Mutations in a nanobody modelled against ribosomal silencing factor RsfS

The nanobody covered a surface of the Terriglobia ribosomal silencing factor RsfS where strands met helices and adjoining loops. Hydrophobic and aromatic side chains made up much of this surface, alongside several charged ones. All structures here were modelled, and every effect on binding was predicted from them rather than measured.

Target sequence: MPTGVDLQAKVTRKPPVSVDTEAAVVLGEEVLVQEETADVSPTWFLAAQAAQDKQAVDLVALDLRGVTTMADTFLICHGRNNRQNQAIADEIESVLKTEAGERPVNIEGYQTGEWILMDYGDLVVHVFSEKARTYYDLDRLYREAKKLELPVDAQPPQ

Starting nanobody: QVQLVESGGGLVQAGGSLRLSCAASGSISSIAIWGWYRQAPGKQRELVATIQRAGIDYYADSVKGRFTISRDNAKNTVYLQMNSLKPEDTAVYYCRHRGLRGGEEYDYWGQGTQVTVSS

Structure prediction before any mutation:
């Protein structure tokens, strides 16, 4: 069983769950009733991988369940400039579409790149300029939220 | 370049409700932080609530569950719905609109509106 993401319903929309190759070990349980879990990477995890692939800086995934009803997860990062911010958002959108079949409800701020917000319902992605990240400081606003463990297979920042 | 006009203050009995409004004239940014602050006689100004895009909000502990901040982007207006008012809520309430515009900070305050809650 892969380590899971604990999901609590956020009302606007549940993400779809799909099946991939089941590698989970079911200790002490019947093989025949091995249902699937679909071992599906959560949407936020895929988005985090996409952001890492585009060299997003100081990437943080916050579990907001029990903290606010606005979303289940925030993914927060910044790029080195506004054009990189657009590239990070583009990669996230592409990966989520191809790997999870997810389309955003809304994207705001893409044209300026100062603060791009990608609303996927239960997941909200924030790609800031470094100055905007410091100024709007969502990291501090949600400092009590649990930080989710980011993908470990991404290449180190260069 | 931005002017903020508060309205909706007044006298109300404890347990009552008021709705404050703050309308911005001039060019405002979609990523701005709107805030309500208050200052009681003899006390320092304190933060009451903020709201940002995507419904990101914050409330001081003293008002959680009783006050609700909201915004209407089409009217460039932010609201503070104040329910279950207490005499301790008596203060001048100020609207604040701040943020970045092309990397430059800006910070605007309204003139304030008096809220008085009688016992």
């Amino acid at each position: 069983m892969p380590t899971g993401v604990d999901l609590q319903a956020k009302v606007t929309r549940k993400p779809p769950v799909s099946v991939d190759t089941e590698a989970a070990v079911v200790l002490g349980e019947e093989v025949l009733v091995q249902e699937e879990t679909a071992d599906v990477s959560p949407t936020w995890f895929l988005a985090a991988q996409a952001a890492q692939d585009k060299q997003a800086v100081d990437l943080v995934a916050l579990d907001l369940r029990g903290v606010t009803t606005m979303a289940d997860t925030f993914l927060i990062c910044h790029g080195r400039n506004n054009r990189q911010n657009q590239a990070i958002a583009d990669e996230i959108e592409s990966v989520l579409k191809t790997e999870a079949g997810e389309r955003p409800v809304n994207i705001e701020g893409y044209q300026t790149g100062e603060w791009i917000l990608m609303d996927y319902g239960d997941l909200v992605v924030h790609v800031f300029s470094e100055k905007a990240r410091t100024y709007y400081d969502l990291d501090r606003l949600y400092r009590e939220a649990k930080k989710l463990e980011l993908p470990v297979d991404a290449q180190p920042p260069q | 370049q931005v002017q903020l006009v508060e309205s909706g203050g007044g006298l109300v009995q404890a347990g009552g409700s008021l709705r404050l409004s703050c309308a911005a004239s001039g060019s405002i940014s979609s990523i701005a932080i709107w805030g309500w602050y208050r200052q009681a006689p003899g006390k320092q100004r304190e933060l009451v609530a903020t709201i940002q895009r995507a419904g990101i909000d914050y409330y001081a502990d003293s008002v959680k569950g009783r006050f609700t901040i909201s915004r209407d982007n089409a009217k460039n207006t932010v609201y503070l719905q104040m329910n279950s008012l207490k005499p301790e809520d008596t203060a001048v309430y100020y609207c604040r609109h701040r943020g970045l515009r092309g990397g430059e900070e800006y910070d605007y305050w309204g003139q304030g509106t008096q809220v008085t809650v009688s016992s």

Numbering was sequential along each chain and followed no antibody scheme. Initially, binder CDR1 lay against target W115 and Y136, CDR2 reached from the strands to target L141 and Y142, and CDR3 met the helical stretch from target K131 to Y136. Each mutant was made from, and compared with, the best design so far, called the template. All mutations were in the binder.

(1) The first mutant combined A54L and D57T in CDR2. A54 had grazed target M70 and L117, and D57 had made no lasting contact. Predicted binding to the target rose, and this mutant became the template. L54 packed against target M70, F74, L117 and V124, while T57 stayed out of the interface. Leucine probably covered a hydrophobic patch that alanine was too short to fill, although the two mutations were not tested separately.

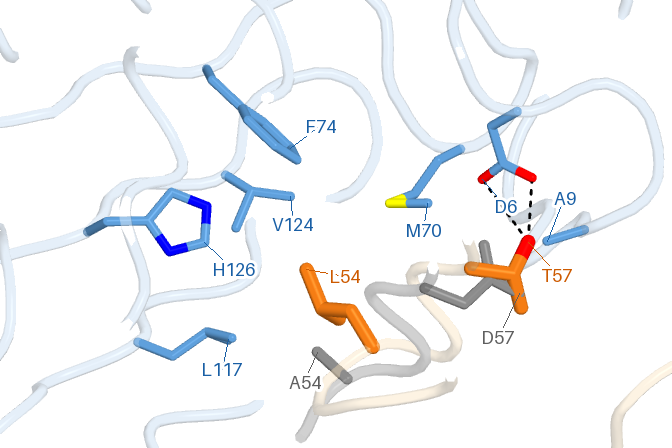
A54L and D57T with target M70, F74, L117 and V124, showing old side chains in gray, new ones in orange and target residues in blue. Only one of the repeated predictions is pictured each time, with dashes for its possible hydrogen bonds; a bond that most other predictions lack is treated as absent in the text.

(2) Y58F in CDR2 was paired with L100R in CDR3. Y58 had no steady partner in this template, while L100 had rested on target K131, A132, Y135 and Y136, with a backbone hydrogen bond to Y136. The modelled interface was plausibly much less stable. No reliable pose emerged, so new contacts could not be assigned. One possible cause was the cost of placing a charge beside the target's tyrosine rings and positive K131.

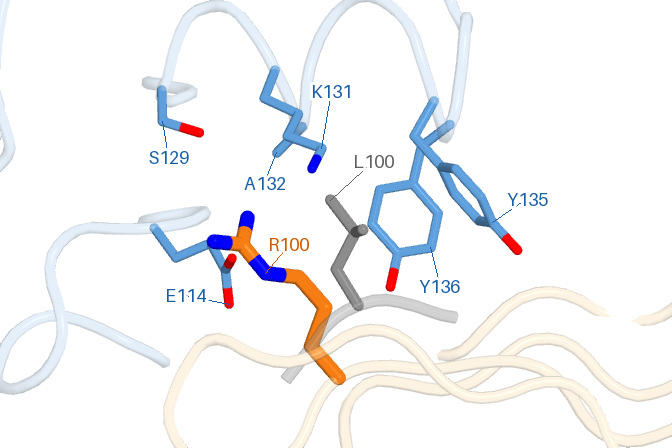
L100R overlaid on the template's pose, with target K131, A132, Y135 and Y136.

(3) I56F and L100W exchanged two aliphatic side chains for aromatic ones. I56 in CDR2 had packed against target M70 and F74, and L100 against the helical stretch. The pair was predicted to be strongly unfavorable for binding. The binder could not be placed with confidence. Either ring may have been too bulky for the space its predecessor occupied.

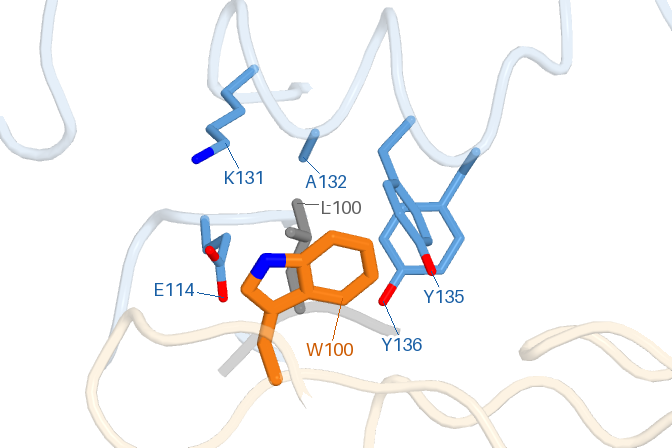
L100W overlaid on the template's pose, with target K131, A132, Y135 and Y136.

(4) G55F in CDR2 accompanied R98D and G102D in CDR3. G55 had brushed target M70, R98 had hydrogen-bonded to target Y135, and G102 had lightly touched target E114. This mutant's computed grip was far looser than before, and its pose was uncertain. The aspartates may have been repelled by target E114, and replacing two glycines may also have restricted the shapes available to the loops.

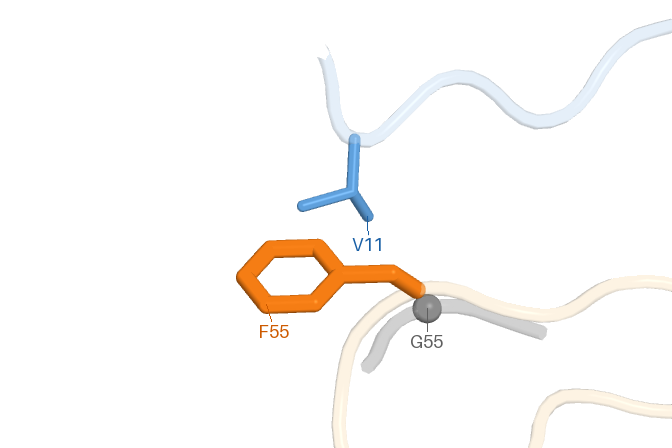
G55F overlaid on the template's pose, with target V11.

(5) Y59R was combined with L100F. Y59 in CDR2 had lacked a persistent contact, whereas L100 had sat against target Y135, Y136 and their neighbors. With these mutations, the predicted hold on the target loosened greatly, leaving no dependable pose. Together with mutants 2 and 3, this suggested that the site suited leucine's shape, although every replacement of L100 came with another mutation.

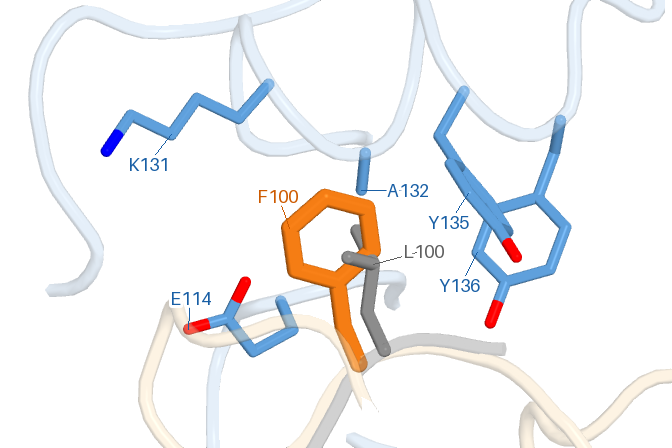
L100F with target E114, K131, A132, Y135 and Y136.

(6) Y58S and E105V shortened one side chain each in CDR2 and CDR3. Y58 had made no steady contact, and E105 had leaned on target Y135. Expected binding dropped sharply, and no trustworthy arrangement was found. Branched valine may have fitted the tyrosine less well than glutamate did, or Y58 may have supported its own loop in a way the target contacts did not reveal.

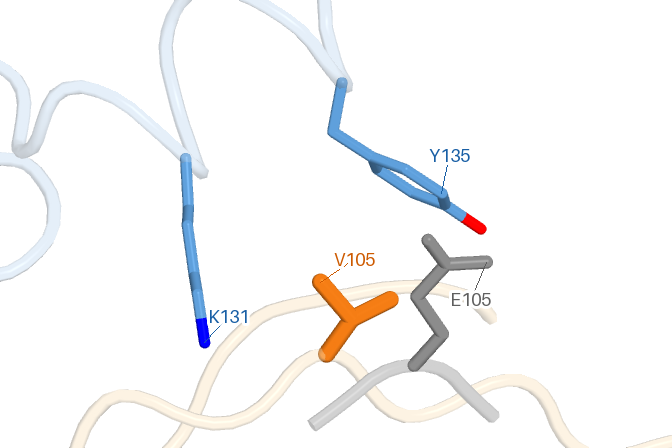
E105V with target K131 and Y135.

(7) R53P and R98E replaced two arginines. R53 in CDR2 had formed a salt bridge with target E108, hydrogen-bonded to the backbone of target W115, and packed against W115 and L117. R98 had bonded to target Y135. The computed interface was plausibly far less stable, with no well-defined pose. Lost polar contacts or the charge reversal at position 98 could have contributed, but this mutant could not separate the causes.

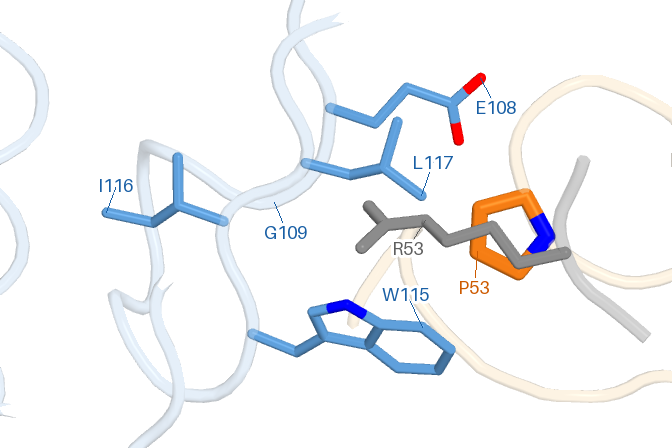
R53P with target E108, W115 and L117.

(8) Q52M, R53P and Y58F were introduced together in CDR2. Q52 had only skimmed target W115, Y136, L138 and L141, R53 had held its salt bridge to target E108, and Y58 had lacked a stable partner. The combination was predicted to be favorable for binding and became the template. The pose shifted, with M52 packing against target W115, L138 and Y142, P53 against W115 and L117, and F58 against L141 and Y142. Binder L54 left target M70 and F74 and gained E108 and D119, while binder I33 gained target W115 and binder I31 lost its packing against target Y136. Broader nonpolar contact probably outweighed the lost salt bridge. Proline was thus tolerated in this setting, which cast suspicion on R98E in mutant 7.

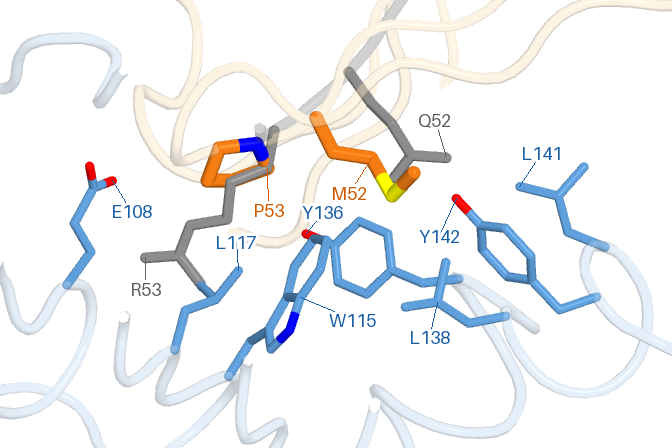
R53P and Q52M with target E108, W115, L117, L138 and Y142.

(9) G99S and R101S flanked L100 in CDR3. G99 had made glancing contact with target Y135 and Y136, and R101 with target E114. The mutant's modelled grip was tighter than before, and both serines were carried into the template. They touched the same residues just as lightly, but binder G102 gained a backbone hydrogen bond to target E114. The benefit may therefore have come from a better-seated loop.

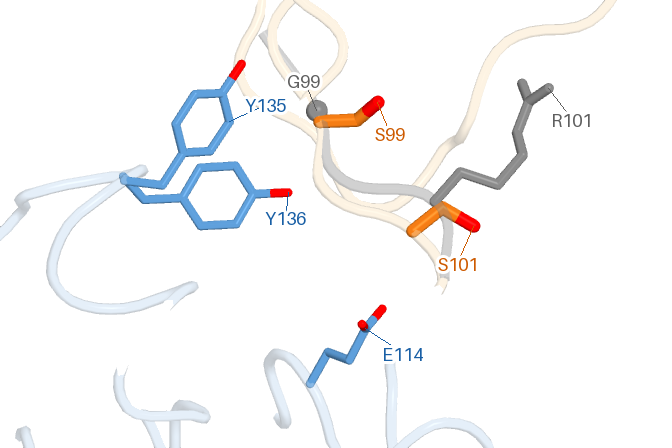
G99S and R101S with target E114, Y135 and Y136.

(10) G55Y, S101R and G102R enlarged three small residues. G55 had grazed target M70, S101 had grazed target E114, and G102 had bonded to E114 through its backbone. The predicted hold loosened markedly, and the binder had no convincing placement. Any attraction between the arginines and target E114 was apparently insufficient. Since earlier templates had accommodated R101, the glycine replacements were the likelier cause.

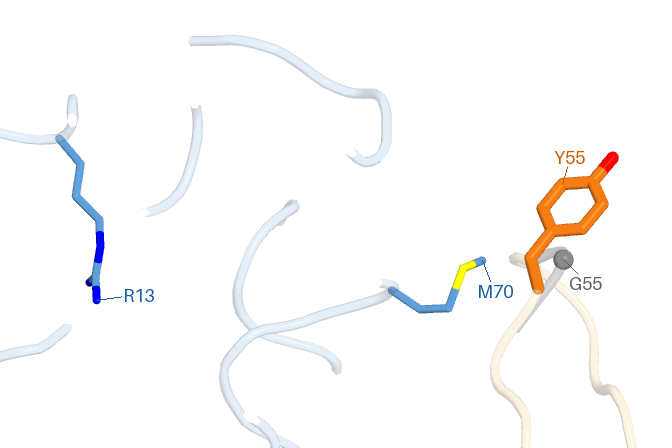
G55Y with target R13 and M70.

(11) A32Q in CDR1 was paired with F58S. A32 had lightly touched target W115 and Y136, and F58 had lain against target L141 and Y142. Computed binding dropped steeply. Q32 only brushed target Y136, S58 scarcely reached L141 and Y142, and binder L100 lost a packing contact it had made with target E114. Removing the phenyl ring probably uncovered a hydrophobic patch, though the glutamine may have added to the loss.

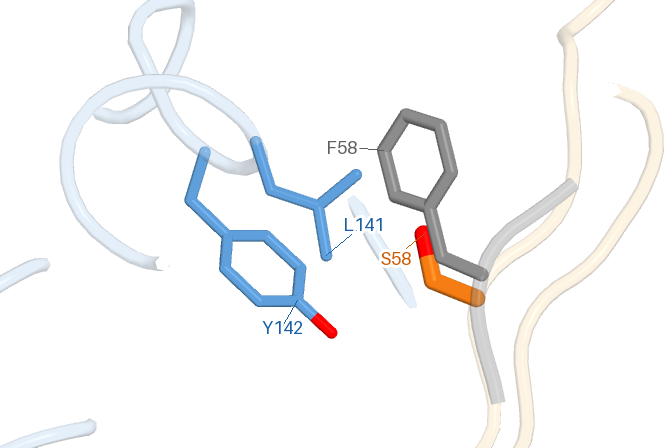
F58S with target L141 and Y142.

(12) This mutant carried L54G, G55N and S101T. L54 had packed against target N106, E108, L117 and D119, while G55 and S101 had skimmed target M70 and E114, respectively. The predicted interface was plausibly less stable. G54 made a backbone hydrogen bond to target E108, N55 still grazed M70, T101 had no steady contact, and binder L100 no longer packed against target E114. The new bond seemingly did not make up for leucine's coverage of the strands.

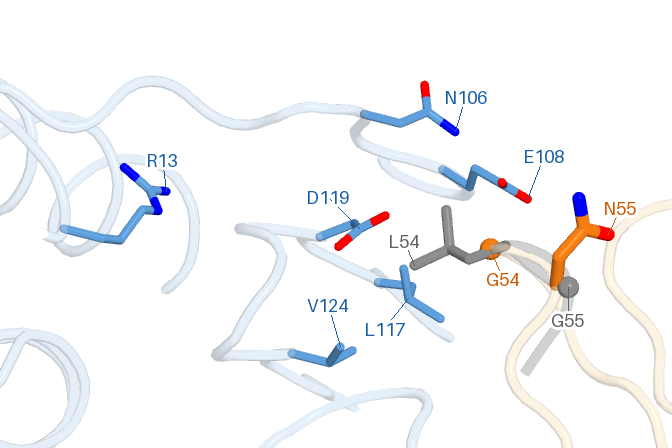
L54G and G55N with target N106, E108, L117 and D119.

(13) L54Y was combined with Y106M in CDR3. L54 had covered the strands around target L117, and binder Y106 had made a backbone hydrogen bond to target Y135. The pair was computed to be highly unfavorable for binding. Y54 hydrogen-bonded to target N106 and E108 and retained L117, but did not pack against D119. M106 barely reached target Y135, and binder L100 again lost target E114. Poorer seating of CDR3 may have outweighed the tyrosine's new bonds.

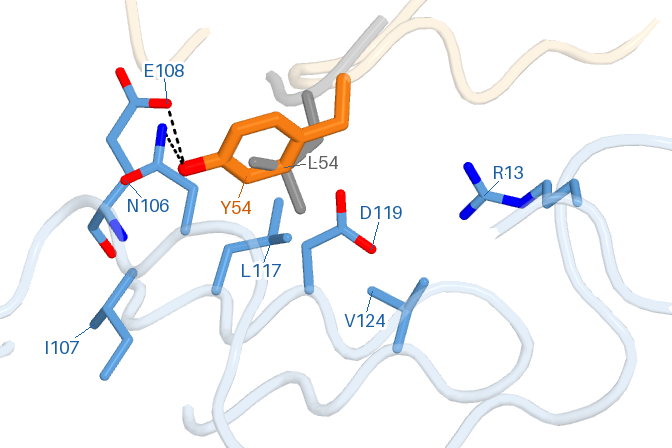
L54Y with target N106, E108, L117 and D119.

(14) F58V and G102R altered CDR2 and CDR3 together. F58 had rested on target L141 and Y142, and the G102 backbone had bonded to target E114. The expected grip was much looser than before, with no reliable pose to inspect. Valine may have been too short to replace the ring, and the result agreed with mutants 4 and 10 in suggesting a preference for glycine at position 102.

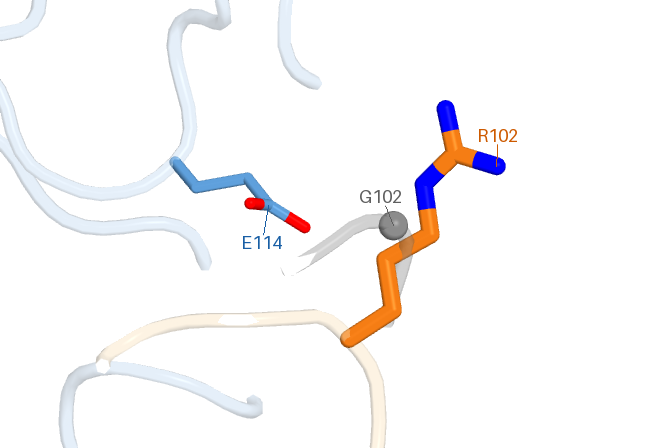
G102R overlaid on the template's pose, with target E114.

(15) L54M, G55N and F58N all fell in CDR2. L54 had lain across the target strands, G55 near target M70, and F58 against target L141 and Y142. The modelled hold loosened greatly. The binder adopted a different pose, in which M54 packed against target E114, A132 and Y136 and N58 hydrogen-bonded to target N106. Losing the nonpolar ring may have helped dislodge CDR2 from its former site.

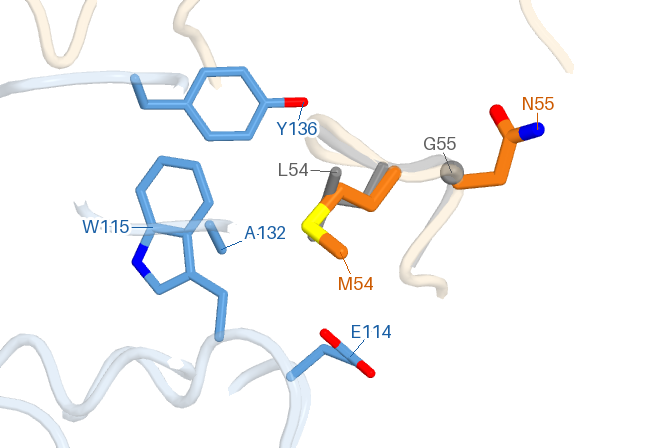
L54M and G55N with target E114, W115, A132 and Y136, with the template overlaid on the mutant's pose.

(16) F58Y restored the starting tyrosine and was paired with S99N. F58 had packed against target L141 and Y142, and S99 had brushed target Y135 and Y136. Predicted binding dropped. The pose again differed, with Y58 against target V105 and N106 and the N99 backbone bonded to target Y142. The added hydroxyl may have suited the hydrophobic patch poorly, or asparagine may have disturbed CDR3; the contacts did not settle which.

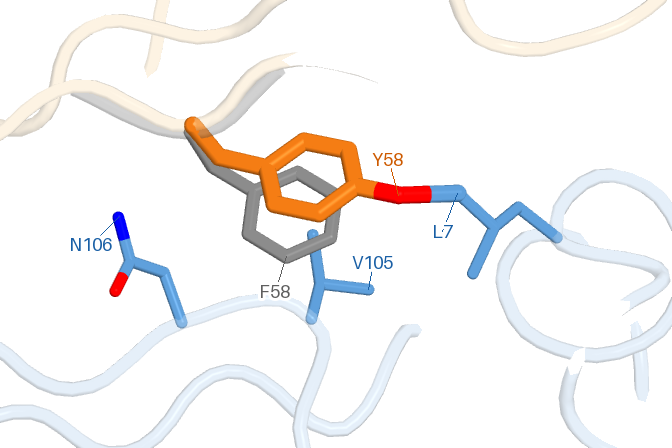
F58Y with target L7, V105 and N106, with the template overlaid on the mutant's pose.

(17) P53A, F58N and R98A each introduced a smaller side chain. P53 had packed against target W115 and L117, F58 against target L141 and Y142, and R98 against target Y135, whose backbone it also hydrogen-bonded. The modelled interface was plausibly far less stable. A53 kept only target L117, N58 kept only Y142, and A98 touched Y135 without the hydrogen bond. Binder M52 also lost target Y142. The decline probably reflected thinner contact at several sites at once.

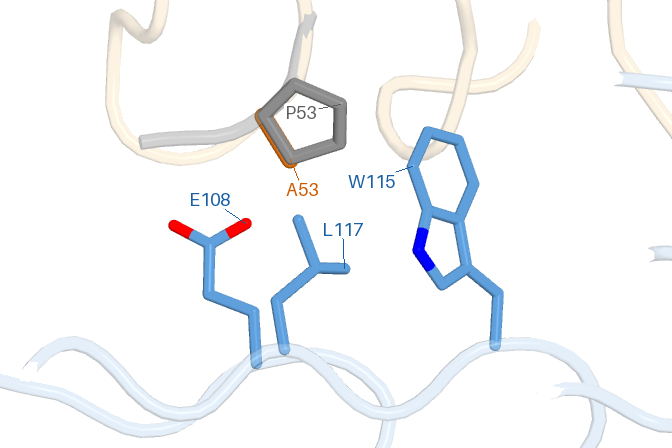
P53A with target E108, W115 and L117.

The best design overall was mutant 9, which carried Q52M, R53P, A54L, D57T, Y58F, G99S and R101S. Its interface was modelled with confidence, and its predicted binding was far better than that of the starting nanobody.

Final nanobody: QVQLVESGGGLVQAGGSLRLSCAASGSISSIAIWGWYRQAPGKQRELVATIMPLGITFYADSVKGRFTISRDNAKNTVYLQMNSLKPEDTAVYYCRHRSLSGGEEYDYWGQGTQVTVSS

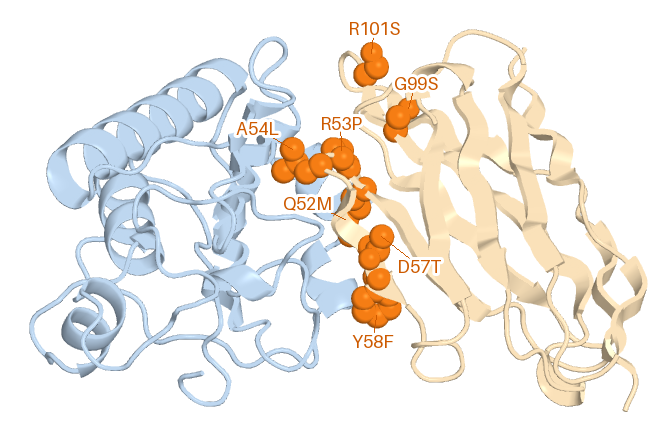
The final complex, with the target in pale blue, the binder in pale orange and side chains that differ from the start as orange spheres.

On this target, the predictions favored a largely nonpolar CDR2: methionine at 52 against target W115, L138 and Y142, proline at 53 against W115 and L117, leucine at 54 across the strands, isoleucine at 56 against F74 and V124, and phenylalanine at 58 against L141 and Y142. In CDR1, I31 and I33 added contact with target W115 and Y136. In CDR3, the favored arrangement set L100 against target E114, K131, Y135 and Y136, flanked by small serines. Binder G102 and G103 offered backbone hydrogen bonds to target E114, while binder R98, E105 and Y106 engaged target Y135.

The predictions disfavored designs with aromatic or charged residues at binder position 100, smaller or more polar residues at 58, glycine or tyrosine at 54, or replacements of G55, R98 or G102. Because mutations always came in groups, each of these preferences remained an inference. Overall, the models favored closely fitting hydrophobic side chains and a CDR3 backbone able to form hydrogen bonds over added bulk or charge in that loop.